# Designing a minibinder against a Copia-like N-terminal domain

A leucine on one of the target's helices lies amid the contacts of the starting design, an 80-residue minibinder. The target is a retrotransposon Copia-like N-terminal domain-containing protein from Pentapetalae, possibly just one domain of it. All structures and binding effects here are computational predictions, with no experimental measurements behind them.

Target sequence: MCLVSTLLDGNNYLPWSKTVKLALGAKMKLGFINGKTVKPKEDSEEYEQWIRNDCMVRSWILNSISKEIVEAFLYTSSAHELWEELASRYGESNGPMVYQLQREIASA

Starting binder sequence: MKITFEEFKKGLKELGDGKGDEEEFIKISSLFEGTKYSEEDLFEELAEALFDDDEEADPEEFLKFLAENADTIKKALKDQ

This is the structural model for those sequences.
Amino acid sequence: MCLVSTLLDGNNYLPWSKTVKLALGAKMKLGFINGKTVKPKEDSEEYEQWIRNDCMVRSWILNSISKEIVEAFLYTSSAHELWEELASRYGESNGPMVYQLQREIASA
Amino acid sequence: MKITFEEFKKGLKELGDGKGDEEEFIKISSLFEGTKYSEEDLFEELAEALFDDDEEADPEEFLKFLAENADTIKKALKDQ
């Protein structure tokens, strides 16, 4: 399952992240990356459905990342943790580059 | 100030009333037709996806983003 046509390559975080969020939003799964779909108690009946969905969303995000960089994120244990690690590594350190790209798109 | 569902519906109606790009109106309207999700629920998910919690956006920016990403959104809806 591909959420995006272009994989994350370290230089395209902002457009990549917006496309992934749109795809997850349309699937009603955005709550797994923004923390609003709260993890239930592990001994509850709801936990099995939640963890299955969380693993599915995490897998979709991992498959949207280029193979050159995805290994660094395999240690994460949830879709929310994965999303926060991606934002931490690529969101702030690429801020000036992302800003320039947004201006060029708006100017075109 | 975040965009509300009422502001979205008003902006979409204005597009359809010939005050904006008719192609955008058709693209956006088709996202909400034939889906199993309520119009308001889908709107809330897409608005959350497009704007961060601290971003404020007007209805015109939201409608433009939906039209520009309509194919991506439709594909994700169908893969349900």
């Amino acid at each position: 399952m591909c959420l995006v046509s272009t994989l994350l390559d370290g230089n395209n975080y902002l457009p990549w992240s917006k496309t992934v969020k749109l795809a997850l939003g349309a699937k009603m799964k955005l709550g797994f990356i923004n923390g609003k779909t709260v993890k239930p108690k592990e001994d509850s009946e709801e936990y099995e459905q939640w963890i299955r969905n969380d693993c599915m969303v995490r897998s979709w995000i991992l498959n949207s990342i280029s193979k050159e960089i995805v290994e660094a994120f395999l240690y994460t244990s949830s879709a929310h943790e994965l999303w926060e690690e991606l934002a931490s590594r690529y969101g702030e350190s690429n801020g000036p580059m992302v800003y320039q790209l947004q201006r060029e798109i708006a100017s075109a | 100030m975040k965009i509300t569902f009422e502001e979205f519906k008003k902006g979409l109606k204005e597009l359809g009333d010939g005050k904006g790009d008719e192609e955008e109106f058709i693209k956006i309207s088709s996202l909400f037709e034939g889906t199993k999700y309520s119009e308001e629920d889908l709107f809330e998910e897409l608005a959350e996806a497009l704007f961060d919690d601290d971003e404020e956006a007007d209805p015109e920016e939201f409608l433009k983003f939906l039209a520009e990403n309509a194919d991506t959104i439709k594909k994700a809806l169908k893969d349900q």

That leucine is the target's Leu22, which the binder meets with its third and fourth helices. Each trial makes substitutions in the baseline, the best binder so far, and is compared with it.

1. What does phenylalanine do in place of Leu46, a third-helix residue that only grazes the target's Leu22, Gly25 and Ala26? Prediction: It stabilizes the complex and enters the baseline. Phe46 packs against Leu22 and Ala26, its larger ring probably filling hydrophobic space that leucine left open. The binder's Asn69 gains packing and a hydrogen bond with target Thr19, while its Ala49 loses touch with target Leu30.

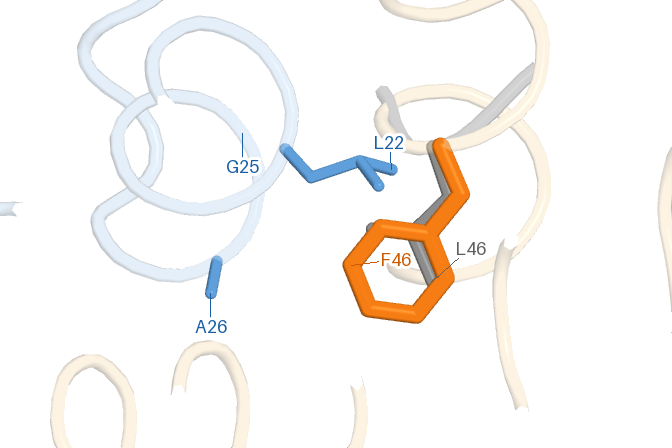
Phenylalanine in place of Leu46 near Leu22, Gly25 and Ala26, with the old side chain gray, the new one orange and target residues blue. Throughout, dashed lines are the polar contacts of just the one model drawn; only those that persist from model to model count as bonds in the text.

2. How does the fourth helix take phenylalanine in place of Leu66 and methionine in place of Ala76? Leu66 brushes target Leu22, while Ala76 packs on target Ala23 and Lys27 and makes a backbone hydrogen bond to Lys27. Prediction: The pair underperforms badly in silico, yielding no reliable pose. Either larger side chain could be causing crowding.

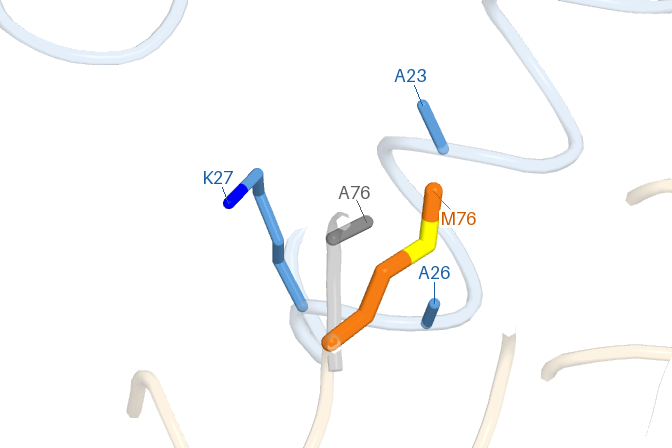
Methionine in place of Ala76, beside target Ala23, Ala26 and Lys27.

3. What follows from tyrosine in place of Glu48 and aspartate in place of Thr72? Glu48 lies against target Leu30 and forms a salt bridge with target Lys36, and Thr72 rests on target Thr19. Prediction: The complex is greatly destabilized, with no trustworthy arrangement. Tyrosine cannot keep the salt bridge, and aspartate brings charge to a packing contact, so either may be responsible.

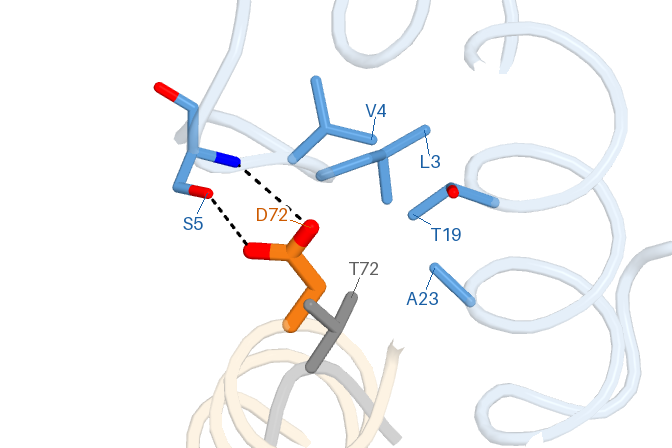
Aspartate in place of Thr72, with target Leu3, Val4, Ser5, Thr19 and Ala23.

4. Near the binder's C-terminus, Leu77 contacts target Ala26 and Asp79 contacts target Met1. What happens with alanine in place of Leu77 and asparagine in place of Asp79? Prediction: This variant underperforms severely in silico and cannot be placed with confidence. Less hydrophobic cover for Ala26 is a plausible cause, though the lost charge may also matter.

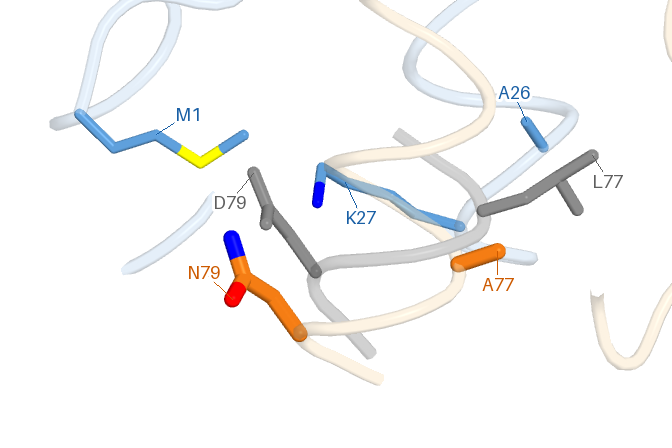
Alanine in place of Leu77 and asparagine in place of Asp79, laid onto the earlier pose near target Met1, Ala26 and Lys27.

5. What about aspartate in place of Glu45, which lies across target Gly25 and Met28, with alanine in place of Leu66, at the fringe of target Leu22? Prediction: Together they strongly destabilize the complex, leaving its pose uncertain. Aspartate keeps the charge but may lack the reach, and alanine may leave a gap in the binder's own packing.

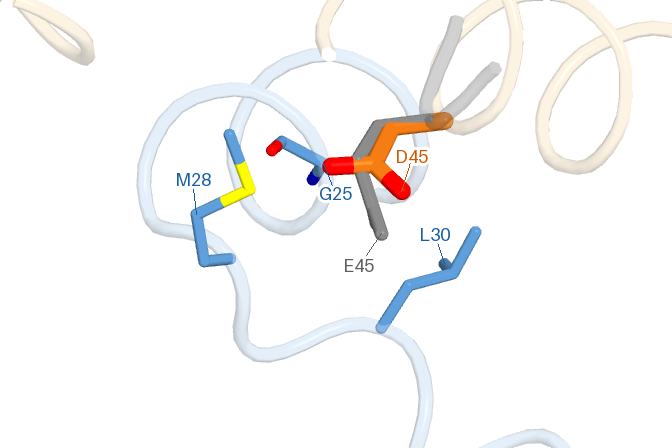
Aspartate in place of Glu45, overlaid on the earlier pose by target Gly25, Met28 and Leu30.

6. How does the design fare with lysine in place of Leu42, which contacts target Met28, and tyrosine in place of Leu66, which skims target Leu22? Prediction: It underperforms by a wide margin in silico, again without a dependable pose. Lysine may be a poor neighbor for methionine. Every change at Leu66 has now accompanied such a result, but never alone, so its role stays unresolved.

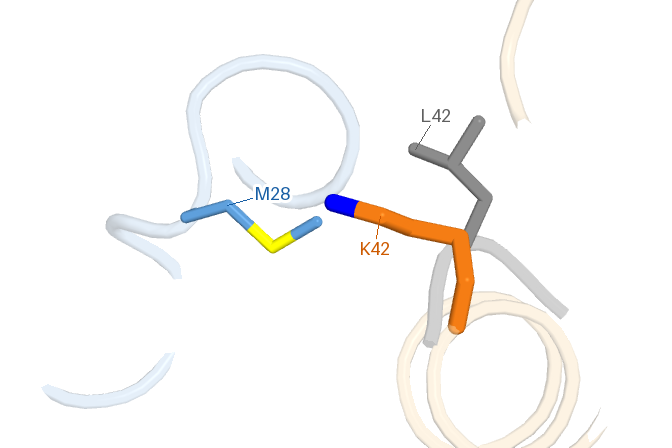
Lysine in place of Leu42, superimposed on the earlier pose next to target Met28.

7. What is the effect of serine in place of Asp58, a loop residue with no lasting target contact? Prediction: The substitution destabilizes the complex and is set aside. Ser58 also stays clear of the target, yet binder Ala49 loses a backbone hydrogen bond to target Lys21, and binder Asn69 stops packing on target Thr19. The loop may help position the helices.

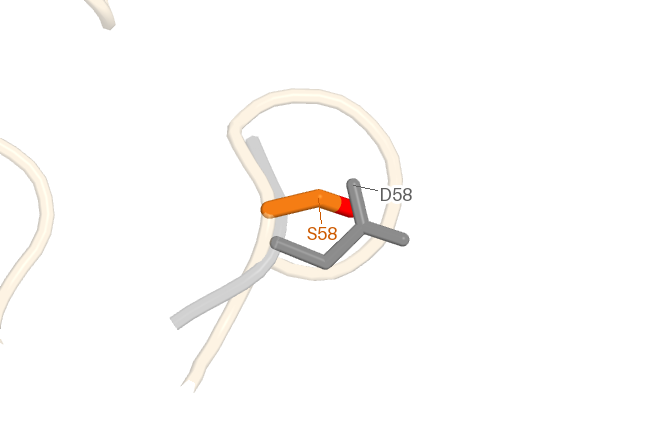
Serine in place of Asp58, with the old binder laid onto the new pose and no target residue close enough to draw.

8. Neither Leu31 in the second helix nor Glu44 in the third steadily touches the target. What comes of isoleucine in place of Leu31 and lysine in place of Glu44? Prediction: The pair outperforms the baseline in silico, and both are kept. Neither new residue makes a steady target contact, so the interface offers no explanation and neither can be singled out.

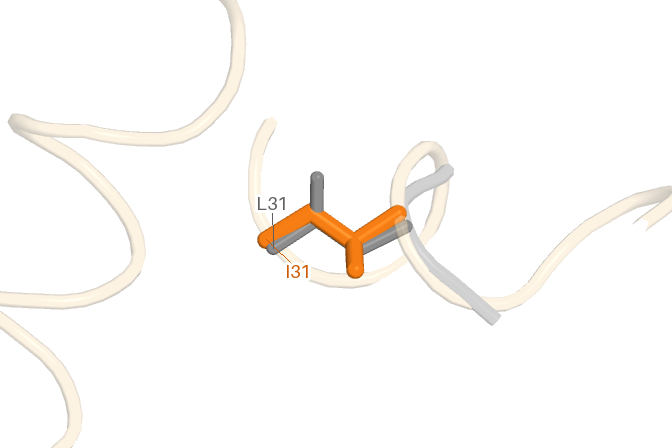
Isoleucine in place of Leu31, with the old binder overlaid on the new pose and no target residue in range.

9. How about leucine in place of Gly34, a loop residue without steady target contact? Prediction: It underperforms in silico. Leu34 does not engage the target either, and binder Asn69 loses its packing on target Thr19. The loop may need backbone angles that glycine adopts more easily.

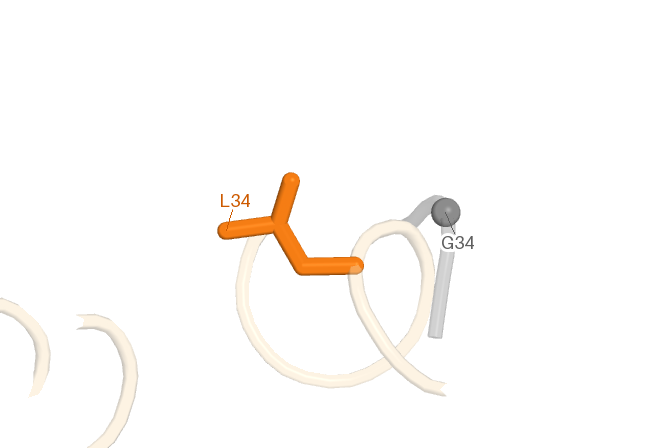
Leucine in place of Gly34, with no target residue near enough to show.

10. What results from proline in place of the binder's Met1, which has no regular target partner, and histidine in place of Phe65, which packs on target Lys18? Prediction: The combination stabilizes the complex and becomes the baseline. Pro1 stays off the interface, and His65 only brushes target Lys18 and Leu22. A more polar ring may suit this edge, but the contacts do not explain the gain, and either substitution could supply it.

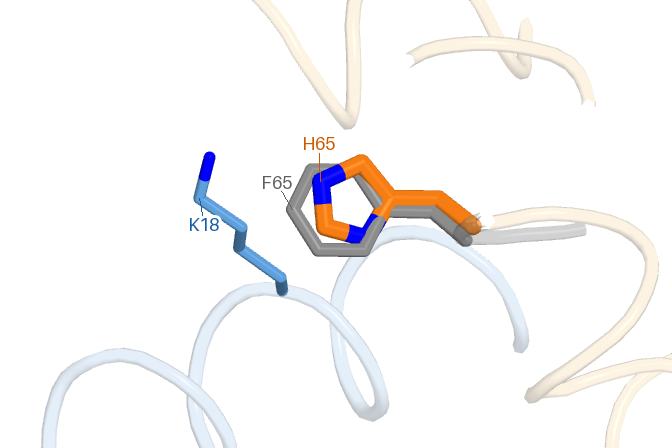
Histidine in place of Phe65, near target Lys18.

11. What happens with isoleucine in place of Leu42, against target Met28, and glutamate in place of Leu77, against target Ala26? Prediction: The complex is heavily destabilized. Ile42 loses Met28, while Glu77 still packs on Ala26, probably an uncomfortable spot for a charge. Binder Glu45 gains hydrogen bonds to the backbone of target Lys29 and Leu30. However, binder Ala49 leaves target Leu22, and target Thr19 loses its hydrogen bond from Asn69 and its packing with Thr72, suggesting that the binder has shifted.

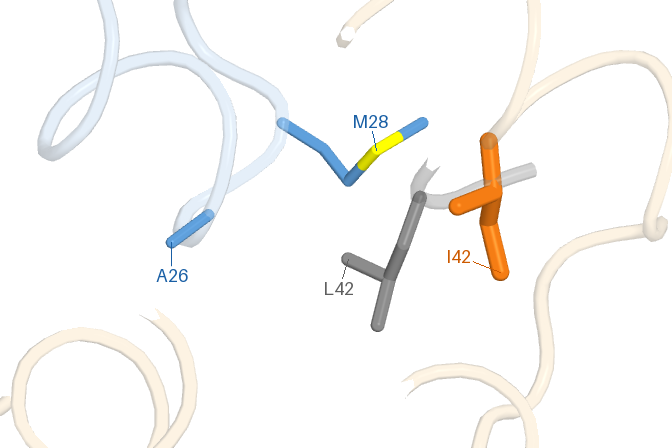
Isoleucine in place of Leu42, with target Ala26 and Met28.

12. Glu48 meets the target's Leu30 and Lys36, and Ala76 its Ala23 and Lys27. What do serine in place of Glu48 and glutamine in place of Ala76 do? Prediction: They underperform the baseline in silico. Gln76 keeps alanine's packing partners, reaches target Leu3, and hydrogen-bonds to Lys27 and the backbone of target Cys2. Ser48 hardly reaches Leu30 or Lys36. The lost salt bridge may outweigh the new contacts, or glutamine's size may itself be a cost.

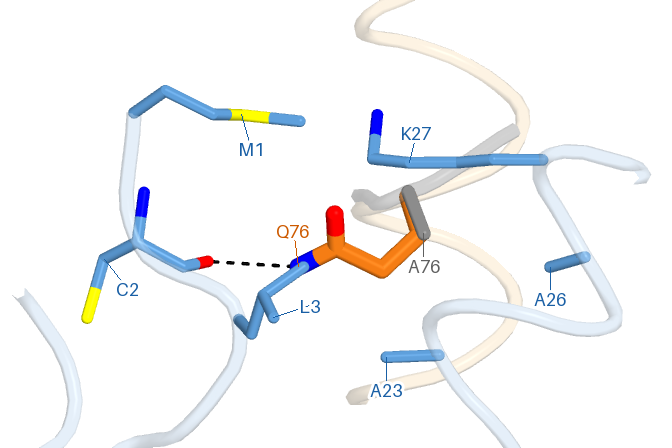
Glutamine in place of Ala76, among target Met1, Cys2, Leu3, Ala23, Ala26 and Lys27.

13. And what of isoleucine in place of Leu50, which packs on target Lys18 and Leu22, with phenylalanine in place of Ala76, on target Ala23 and Lys27? Prediction: The pair sharply destabilizes the complex. Ile50 keeps only Leu22, and Phe76 adds target Leu3 but lacks the backbone hydrogen bond to Lys27. As in trial 11, binder Glu45 bonds to target Leu30's backbone while the hold on target Thr19 loosens. The ring may be prying the fourth helix away, though isoleucine could share the blame.

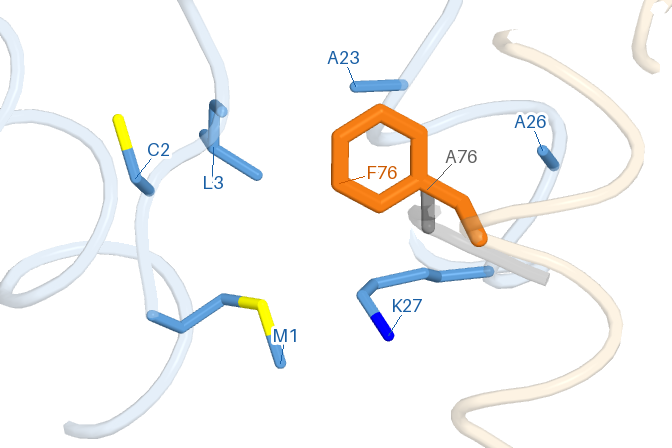
Phenylalanine in place of Ala76, among target Met1, Cys2, Leu3, Ala23, Ala26 and Lys27.

14. What does glycine do in place of Ala57, a loop residue with no persistent target contact? Prediction: It outperforms the baseline in silico and is carried forward. Gly57 gains no target partner, so any benefit is presumably indirect, perhaps a more relaxed loop between the two contacting helices.

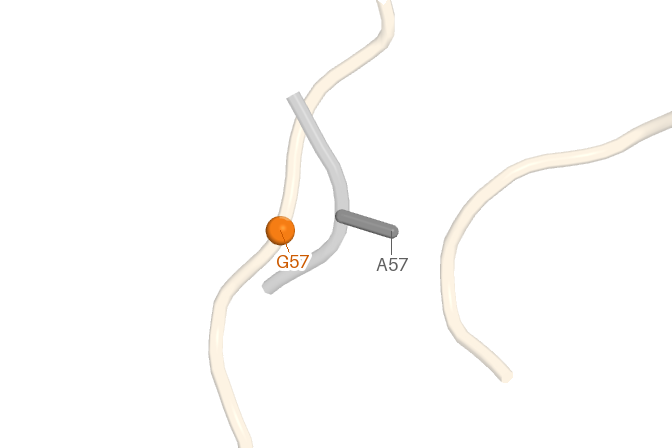
Glycine in place of Ala57, with no target residue within drawing distance.

15. How does isoleucine fare in place of Ala76, the neighbor of target Ala23 and Lys27? Prediction: On its own it greatly destabilizes the complex. Ile76 adds target Ala26 to its contacts but loses the backbone hydrogen bond to Lys27. Binder Thr72 comes off target Thr19, and binder Gln80 off Lys27. A small side chain probably lets the helices approach closely, consistent with every larger residue tried here.

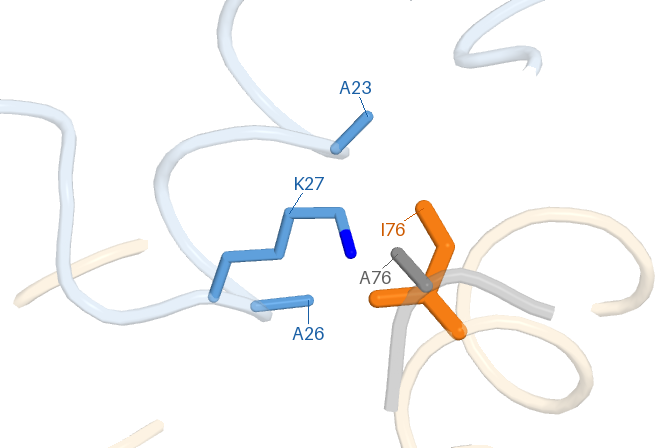
Isoleucine in place of Ala76, beside target Ala23, Ala26 and Lys27.

16. What is the effect of glutamate in place of Leu50, which rests on target Lys18 and Leu22? Prediction: The variant underperforms drastically in silico. Glu50 loses Leu22 and merely grazes Lys18, forming no salt bridge. The position seems to need a nonpolar side chain that covers both Leu22 and the lysine's hydrocarbon stem, which isoleucine also did not do.

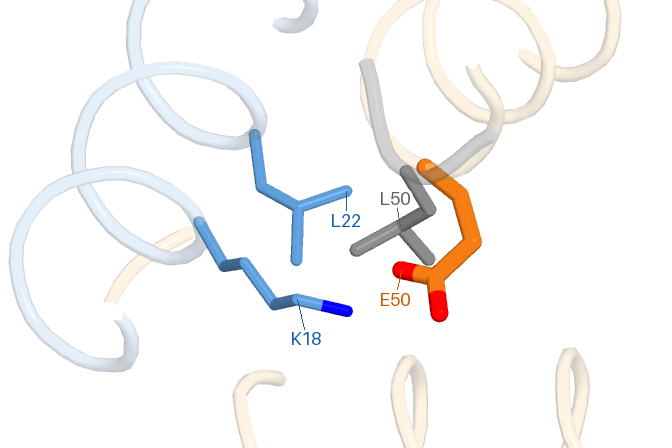
Glutamate in place of Leu50, near target Lys18 and Leu22.

17. What comes of alanine in place of Leu42, which now only lightly touches target Ala26 and Met28? Prediction: The complex is strongly destabilized. Ala42 has no steady target contact, but so small a loss hardly explains the result. Leucine's shape may support the binder's own packing, which would also fit the lysine and isoleucine trials.

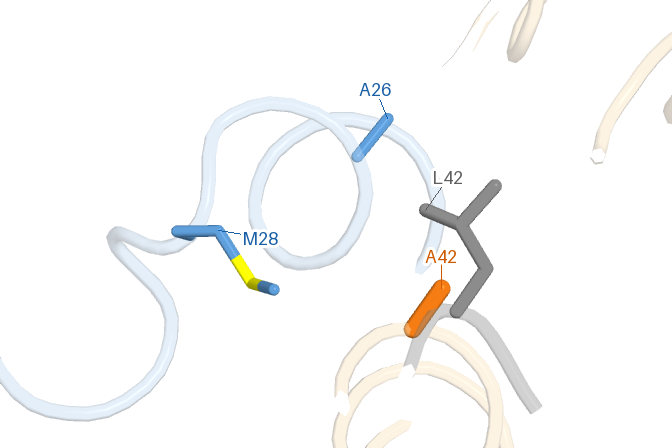
Alanine in place of Leu42, with target Ala26 and Met28.

The overall best is the design from trial 14, which far outperforms the start in silico and has a confidently predicted interface. It carries Pro1, Ile31, Lys44, Phe46, Gly57 and His65.

Final binder sequence: PKITFEEFKKGLKELGDGKGDEEEFIKISSIFEGTKYSEEDLFKEFAEALFDDDEEGDPEEFLKHLAENADTIKKALKDQ

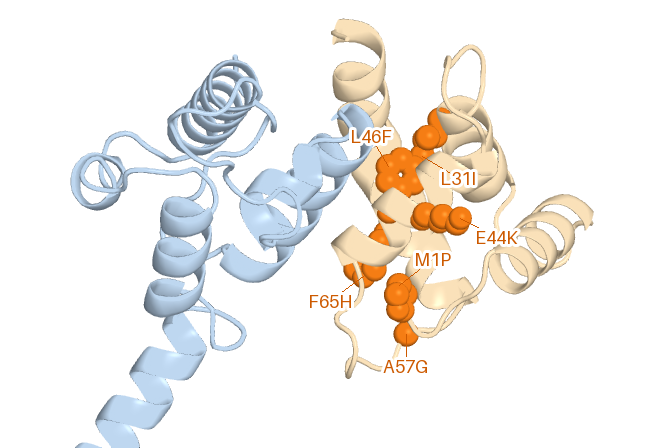
The final complex, with the target pale blue, the binder pale orange and side chains that differ from the start as orange spheres.

For this target, the predictions favor hydrophobic cover over its Leu22 and Ala26, supplied by the binder's Phe46, Ala49, Leu50, Ile73 and Leu77. Single substitutions support an aromatic ring at binder position 46, leucine at 42 and 50, and a small alanine at 76, facing target Ala23 and Lys27.

Around this center, the favored design holds target Thr19 with Asn69 and Thr72, target Met28 with Tyr37 and Glu45, and target Lys36 through a salt bridge from Glu48. These residues were either untested or changed only in pairs, so their individual worth is less certain. Away from the interface, the models prefer Gly34, Gly57 and Asp58 in the binder's loops. They argue against charge at position 50 and probably 77, bulk at 76, shrinking Leu42, and new contacts gained at the expense of those with target Thr19.